# Nanobody mutations against a bacterial GIY-YIG domain-containing protein

Target sequence: MQNSWFYILKCSDDSFYCGCTSNLENRINEHKLGKFKGYTSARLPVKLVYSQEFSDIIDAISAERQIKKWSRKKKEALINGDFDLLHELAKCKNETASDNK

Starting nanobody, numbered sequentially along the chain: QVQLQESGGGLVQPGSSLRLSCAASGFTFSYSSMAWVRQAPGKGPEWVSSINFDGSKIWYATSVKGRFSISRDNPSKTLYLQMNSLRPEDSAVYYCARFDVLRLEDPFAYRGQGTQVTVSS

Here is the predicted structure of the unmutated complex.
């Protein structure tokens, strides 16, 4: 069974990068080596701080699209496993990530 | 297929300790954040504690902080909950769960059969 992954990296400037992949370990190593010119290669070192496996690639893509728009506070709640705070923050269903920075 | 199997529950007196275990299979345990959730009769599920994939971040509900300790052993694919100073209000079925970020209304729907902890004199 081939699985897919959503993941979050913490960058050297304390920002977060969200992505998805079919091979988590390989993708994380490529980011660490600066293989992708752009956001993470400009902000090395990076560290894996969250991941979730999905059996359907569409769910991993959906997670990436939704969660990259989340506010910093909501991403931190997810990363830290503060599920009471995360549940509280999810009650604002009519807001987008831009409203929560 | 994802399987979670909890064990280690029992009937104990107040002030006792128990250690719960959860055997995981069917997913990449070492890259998954895990949690313990409990459900007492007539109540909804209550989050107890969580631990991130490498164990570097740990959280507790205020009702158990200082008494319970979550840990994990990634090589053996096992999650643990050490419960000390048990109280009657800790009586519940305890579930090991994997967090599902796409189901924020019920993020711990993927859980095992549970293990019963009963604290009574």
């Amino acid at each position: 069974m081939q699985n897919s992954w959503f993941y979050i990296l913490k960058c050297s400037d304390d920002s977060f990068y969200c992505g998805c992949t079919s091979n988590l370990e390989n993708r994380i190593n490529e980011h660490k080596l600066g293989k992708f010119k752009g956001y993470t290669s400009a902000r090395l070192p990076v560290k894996l701080v969250y991941s979730q496996e999905f059996s359907d690639i569409i769910d991993a893509i959906s997670a990436e699209r939704q969660i990259k728009k989340w506010s910093r506070k909501k991403k931190e709640a997810l990363i830290n496993g503060d599920f009471d705070l995360l549940h509280e923050l999810a009650k604002c269903k009519n807001e987008t990530a831009s409203d929560n920075k | 297929q994802v399987q979670l199997q909890e064990s280690g529950g029992g009937l104990v007196q107040p002030g006792s300790s128990l250690r719960l275990s959860c055997a995981a299979s069917g997913f990449t345990f070492s890259y998954s954040s895990m949690a313990w959730v409990r459900q007492a009769p007539g109540k909804g599920p209550e989050w107890v504690s969580s631990i991130n994939f490498d164990g570097s971040k740990i959280w507790y509900a205020t009702s158990v902080k200082g008494r319970f300790s979550i840990s994990r052993d990634n090589p053996s694919k096992t999650l643990y909950l050490q419960m000390n100073s048990l109280r009657p209000e800790d009586s519940a079925v305890y579930y090991c769960a994997r967090f599902d970020v796409l189901r924020l209304e019920d993020p711990f729907a993927y859980r095992g059969q549970g293990t019963q902890v009963t604290v009574s004199s």

All structures here are computer models, and the effects on binding are predicted from them rather than measured.

## 1. W59→L

What happens when the nanobody's CDR2 takes the mutation W59→L?

Prediction: The modelled interaction gets much stronger. Tryptophan lies against the target's N80, G81 and D82 and hydrogen-bonds to the N80 backbone, whereas leucine touches only D82. Elsewhere, binder Y31 gains a hydrogen bond to target E25, so less bulk may let the nanobody settle better. This mutant becomes the parent sequence.

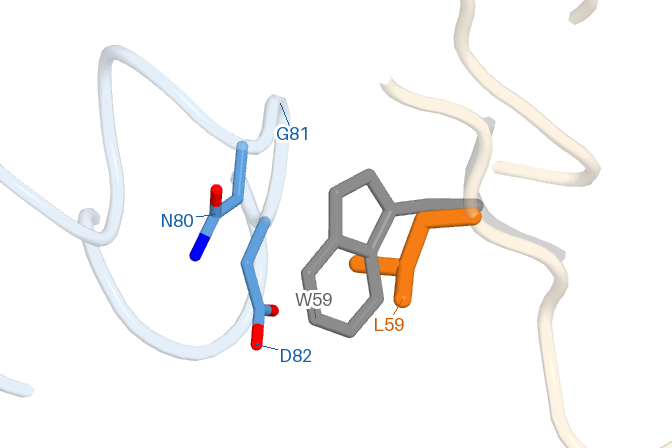
W59→L beside target N80, G81 and D82, with the old side chain gray, the new one orange and target residues blue. Each close-up shows one of several predicted models, with close polar atoms joined by dashes; the text goes by what most predictions agree on, which may be fewer bonds.

## 2. F27→K and V101→W

How do F27→K in CDR1 and V101→W in CDR3 fare together?

Prediction: They are predicted to diminish binding sharply. Binder position 27 only grazes target E53 either way. V101 nestles among target I67, W70 and L78, with its backbone hydrogen-bonded to Q52. Tryptophan bonds differently to Q52 and leaves L78 for A63 and Q66. It may be too large for this hydrophobic site, though neither mutation is tested alone.

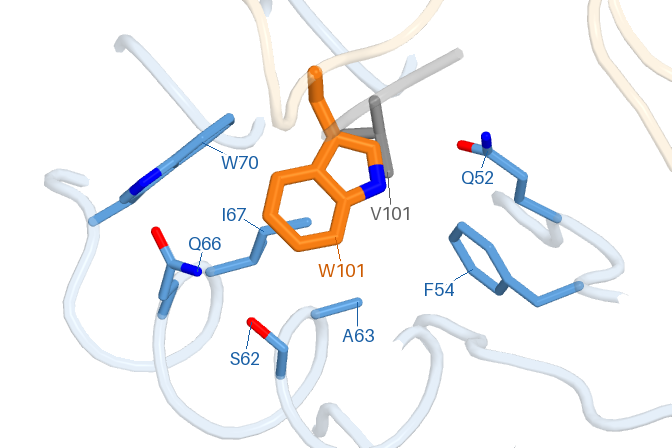
V101→W with target Q52, A63, Q66, I67 and W70.

## 3. T28→L and S33→I

What follows from T28→L and S33→I, both in CDR1?

Prediction: The mutant is far less likely to bind, by the model. In the parent sequence, T28 rests on target W5 and hydrogen-bonds to E53, while S33 skims target Y50. Leucine lacks threonine's hydroxyl, but the mutant cannot be placed reliably, so its contacts offer no explanation.

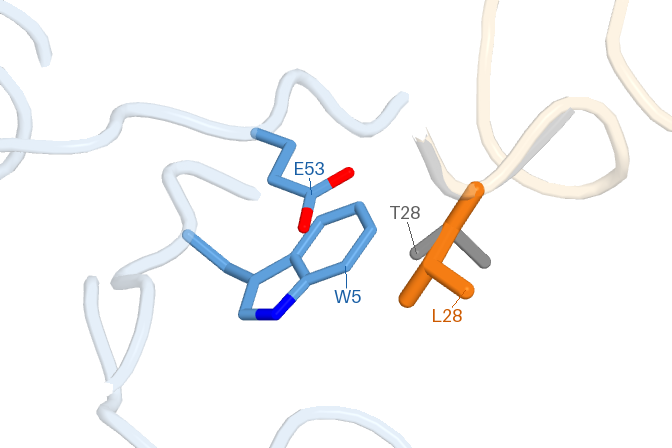
T28→L, overlaid on the parent's pose, near target W5 and E53.

## 4. K57→Y

Does K57→Y in CDR2 alter binding?

Prediction: The mutation is predicted to be neutral. Lysine and tyrosine both lean against target I79 and N80, so the ring finds no new partner. The parent sequence keeps K57.

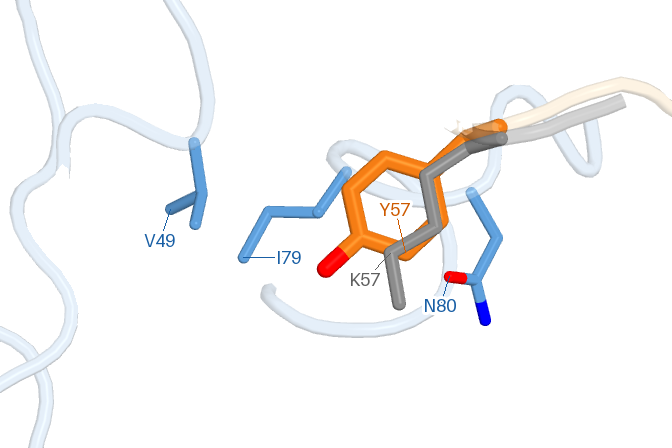
K57→Y near target V49, I79 and N80.

## 5. L59→F

What does L59→F do in CDR2?

Prediction: The modelled interaction gets weaker. Phenylalanine keeps leucine's contact with target D82 and adds G81, so touching more of the target is no guarantee of improvement. Like the tryptophan result, this suggests that aromatic bulk fits poorly beside this target loop.

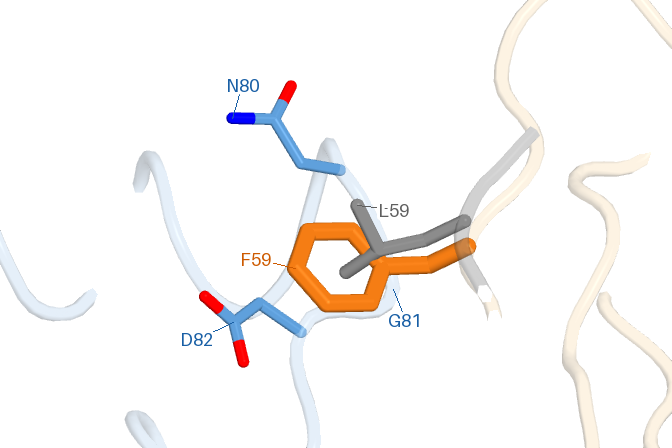
L59→F beside target N80, G81 and D82.

## 6. S33→M and F108→I

How does the nanobody respond to S33→M in CDR1 with F108→I in CDR3?

Prediction: The pair is predicted to boost binding. Methionine's long, flexible side chain rests against target Y50, which serine hardly reached, and against G81. Isoleucine gives up F108's contact with target F83. The added reach is a plausible cause, but the two effects cannot be separated. Both mutations enter the parent sequence.

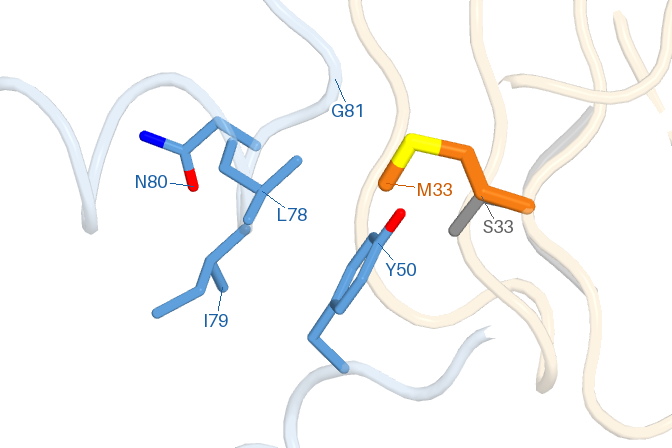
S33→M with target Y50, L78 and G81.

## 7. I108→L

Does it matter if CDR3 takes I108→L?

Prediction: Modelled binding stays about the same. Neither isomer makes lasting contact with the target, which probably explains the indifference. The parent sequence retains isoleucine.

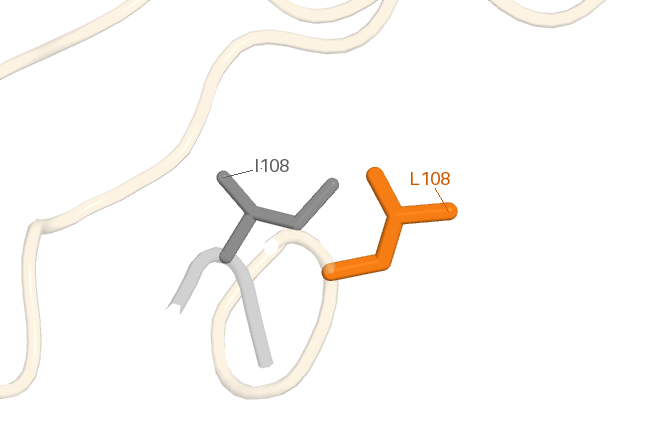
I108→L, with no target residue close enough to show.

## 8. G26→W and Y31→D

What is the effect of G26→W and Y31→D in CDR1?

Prediction: The combination is predicted to be strongly deleterious. Binder position 26 has no stable target contact before or after. Y31 spreads across target W5, L24, E25 and L48 and hydrogen-bonds to E25. Aspartate gains a hydrogen bond to W5 but loses E25 and L48, and binder T28 slips off W5. Losing the ring and placing a negative charge near E25 could both contribute.

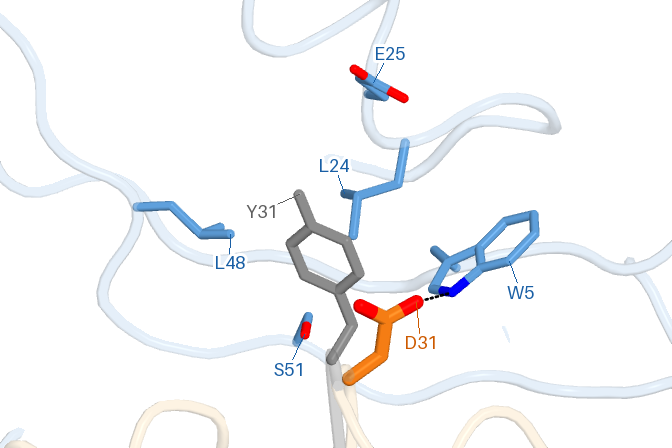
Y31→D among target W5, L24, E25, L48 and S51.

## 9. N52→M and L104→Y

How does a mutant with N52→M in CDR2 and L104→Y in CDR3 compare?

Prediction: It is less likely to bind, by the model. Asparagine only brushes target I79, whereas methionine lies against V49 and I79. Tyrosine keeps leucine's contacts with target W70 and A90, adds L86 and hydrogen-bonds to K74. Although binder V101 loses W70, the contacts mostly grow and do not explain the decline.

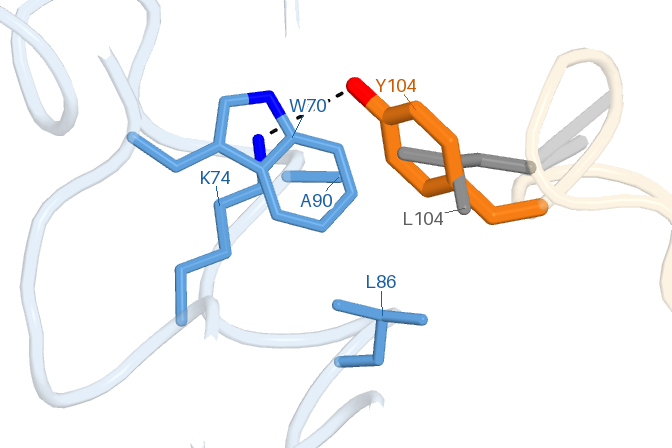
L104→Y with target W70, K74, L86 and A90.

## 10. Y31→R and V101→L

What comes of Y31→R in CDR1 plus V101→L in CDR3?

Prediction: Together they are predicted to be neutral. Arginine preserves tyrosine's contacts with target W5, L24 and L48 and forms a salt bridge with E25. Leucine keeps the backbone bond to target Q52 and exchanges W70 for F6 and Y50. Each seems to fill its predecessor's role, but neither is carried forward.

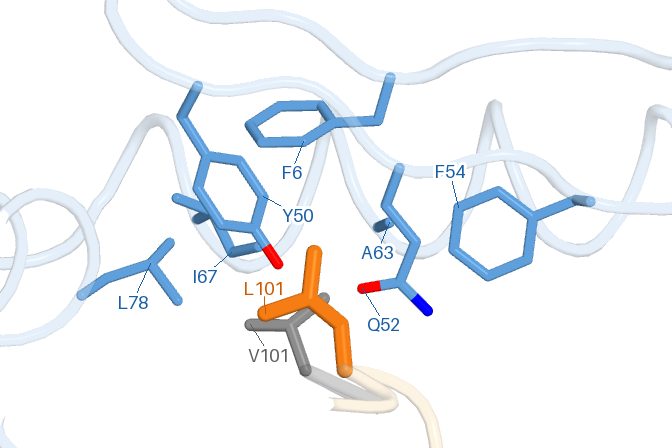
V101→L among target F6, Y50, Q52, I67 and L78.

## 11. M33→L and F53→R

Which way, if any, do M33→L in CDR1 and F53→R in CDR2 move binding?

Prediction: They are predicted to diminish it. Leucine retains methionine's contacts with target Y50 and G81 and adds F83. F53 covers target L48 and V49, but arginine reaches only L48. A charge may suit that hydrophobic strand poorly, although leucine could share the blame.

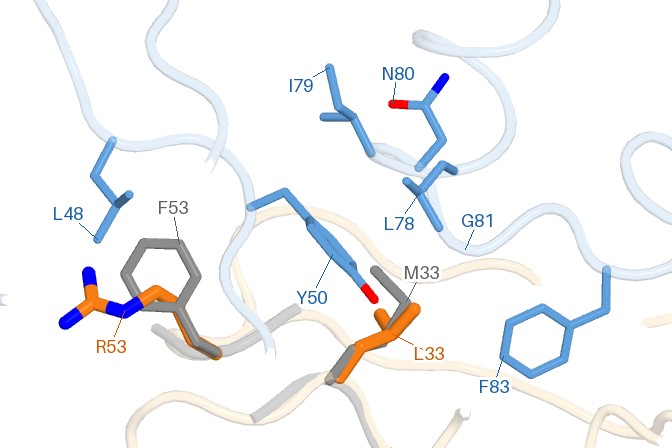
M33→L and F53→R with target L48, Y50, G81 and F83.

## 12. L102→K

What happens with L102→K in CDR3?

Prediction: The modelled interaction holds roughly steady. Leucine touches target F54, D59 and A63. Lysine keeps F54, loses A63 and forms a salt bridge with D59, which may offset the lost hydrophobic contact. Leucine stays in the parent sequence.

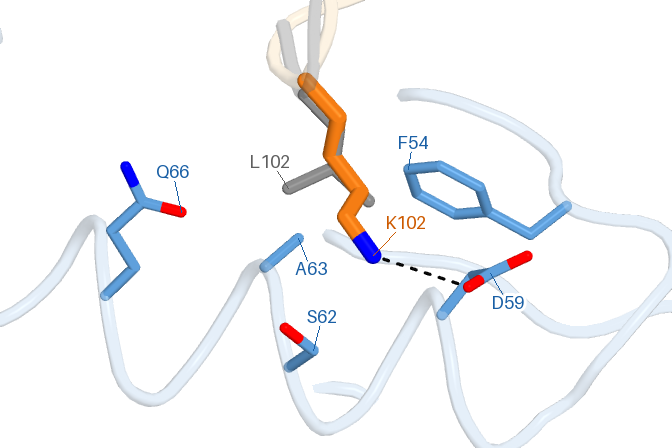
L102→K beside target F54, D59 and A63.

## 13. K57→Q and P107→F

Do K57→Q in CDR2 and P107→F in CDR3 make a difference?

Prediction: By the model, this mutant is about as likely to bind as the parent sequence. Binder position 57 moves from target I79 to a hydrogen bond with N80. Phenylalanine keeps proline's contact with target F83 and adds H87. These new contacts bring no evident net benefit, and the pair is set aside.

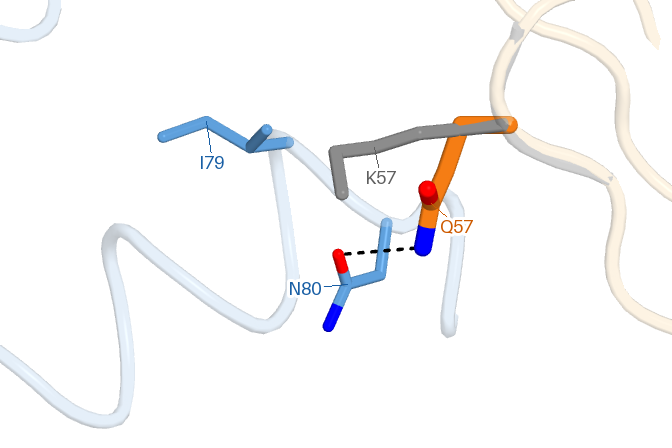
K57→Q near target I79 and N80.

## 14. K57→L and F99→V

What results from K57→L in CDR2 with F99→V in CDR3?

Prediction: The effect is predicted to be neutral. Leucine meets target I79 as lysine does. Valine keeps target F83 but loses phenylalanine's reach to L78 and L86, while binder V101 trades target W70 for Y50. The ring at 99 appears dispensable, but the parent sequence is unchanged.

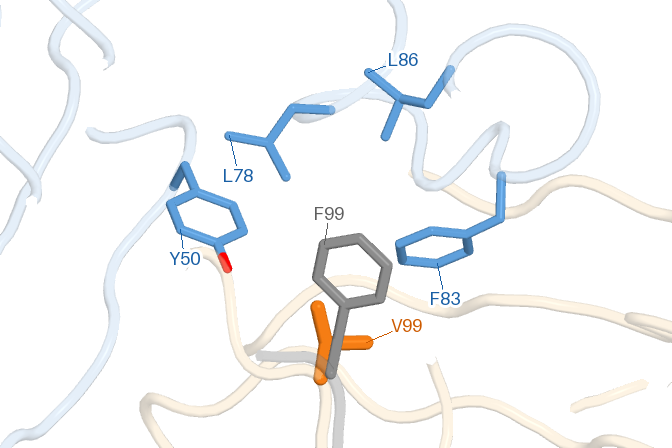
F99→V with target Y50, L78, F83 and L86.

## 15. F53→M and E105→S

How do F53→M in CDR2 and E105→S in CDR3 fare?

Prediction: The modelled interaction weakens. Methionine keeps phenylalanine's contacts with target L48 and V49 and adds Y50, while binder position 105 only skims target H87 either way. The contacts give no clear cause, though a flat, rigid ring may cover the strand better than a flexible chain.

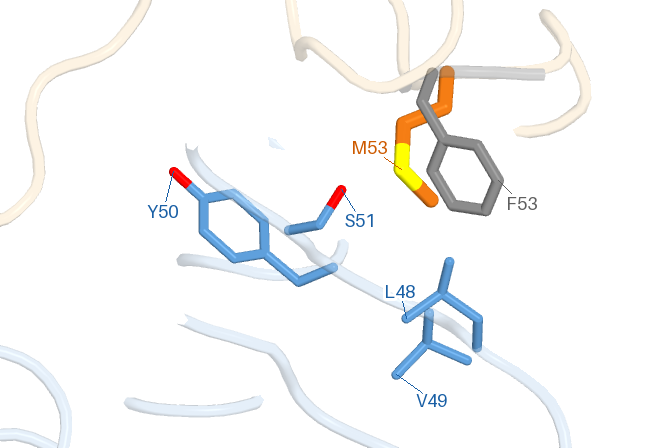
F53→M along target L48, V49 and Y50.

## 16. L59→N and F99→V

What if L59→N in CDR2 accompanies F99→V in CDR3?

Prediction: This pairing is predicted to be beneficial. Asparagine touches target G81 as well as D82, and valine again keeps only F83. Binder V101 and L104 leave target W70 and gain Y50 and F83, respectively. Since F99→V was neutral alongside K57→L, a compact polar residue at 59 may be what helps, but neither mutation is isolated. Both join the parent sequence.

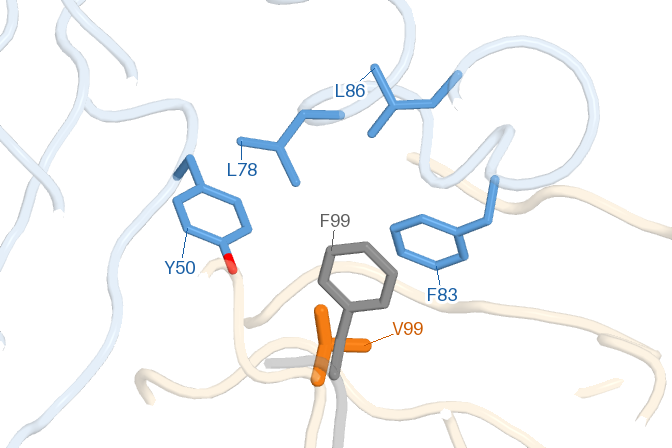
F99→V near target Y50, L78, F83 and L86.

## 17. T28→L and L104→I

What do T28→L in CDR1 and L104→I in CDR3 bring?

Prediction: Binding is predicted to diminish greatly. Leucine at 28 keeps target W5 and the backbone bond to E53 but loses threonine's side-chain hydrogen bond to E53. Isoleucine retains target F83 and adds L86. Both mutants carrying T28→L fare much worse, which implicates the hydroxyl, although each has a second mutation.

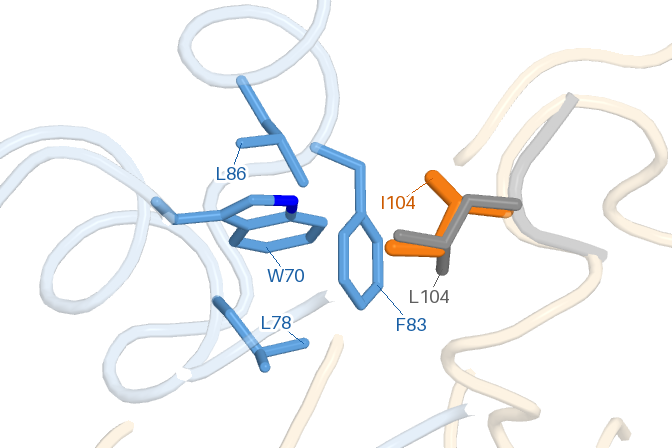
L104→I with target W70, L78, F83 and L86.

## 18. F53→D

How does F53→D in CDR2 affect the nanobody?

Prediction: The mutation is predicted to be deleterious. Phenylalanine covers target L48 and V49, whereas aspartate finds no lasting partner. A short, charged side chain probably cannot replace a ring on this hydrophobic patch, and F53 stays.

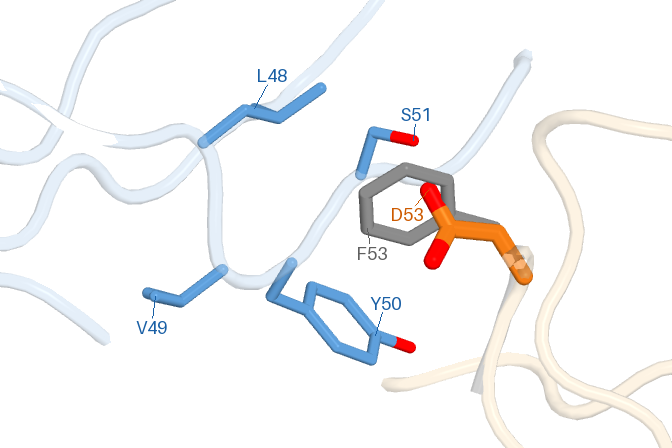
F53→D near target L48, V49 and Y50.

## The best design and what this target wants

The best design is mutant 16, which differs from the start by S33→M, W59→N, F99→V and F108→I. It is predicted to bind far better than the starting nanobody, and its interface is modelled with confidence.

Final sequence: QVQLQESGGGLVQPGSSLRLSCAASGFTFSYSMMAWVRQAPGKGPEWVSSINFDGSKINYATSVKGRFSISRDNPSKTLYLQMNSLRPEDSAVYYCARVDVLRLEDPIAYRGQGTQVTVSS

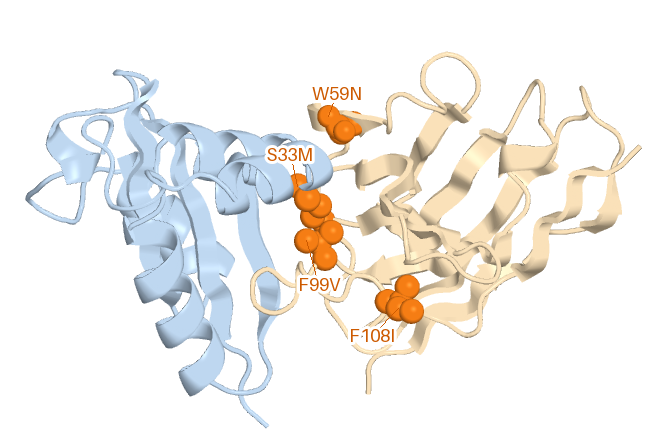
The whole final complex, with the target pale blue, the binder pale orange and side chains that differ from the start as orange spheres.

In CDR1, the predictions favor threonine at 28 for hydrogen bonding to target E53. Binder position 31 suits a long side chain, tyrosine or perhaps arginine, that covers target W5, L24 and L48 and offers E25 a polar tip. Methionine at 33 supplies the reach to target Y50 and G81.

In CDR2, they favor phenylalanine at 53 over target L48 and V49, and a compact, nonaromatic residue at 59 beside target G81 and D82. Binder S50 hydrogen-bonds to the G81 backbone and framework W47 rests on target F83, though neither was varied.

In CDR3, binder D100 and the backbone of 101 hydrogen-bond to target Q52, and a modest aliphatic side chain at 101 fits against target I67 and L78. Binder V99 and L104 provide hydrophobic contact with target F83, while position 102 accepts leucine or lysine near target F54 and D59.

The predictions argue against aromatics at binder position 59 and aspartate at 53. Less certainly, because the mutations came in pairs, they also discourage leucine at 28, aspartate at 31, arginine or methionine at 53, and tryptophan at 101.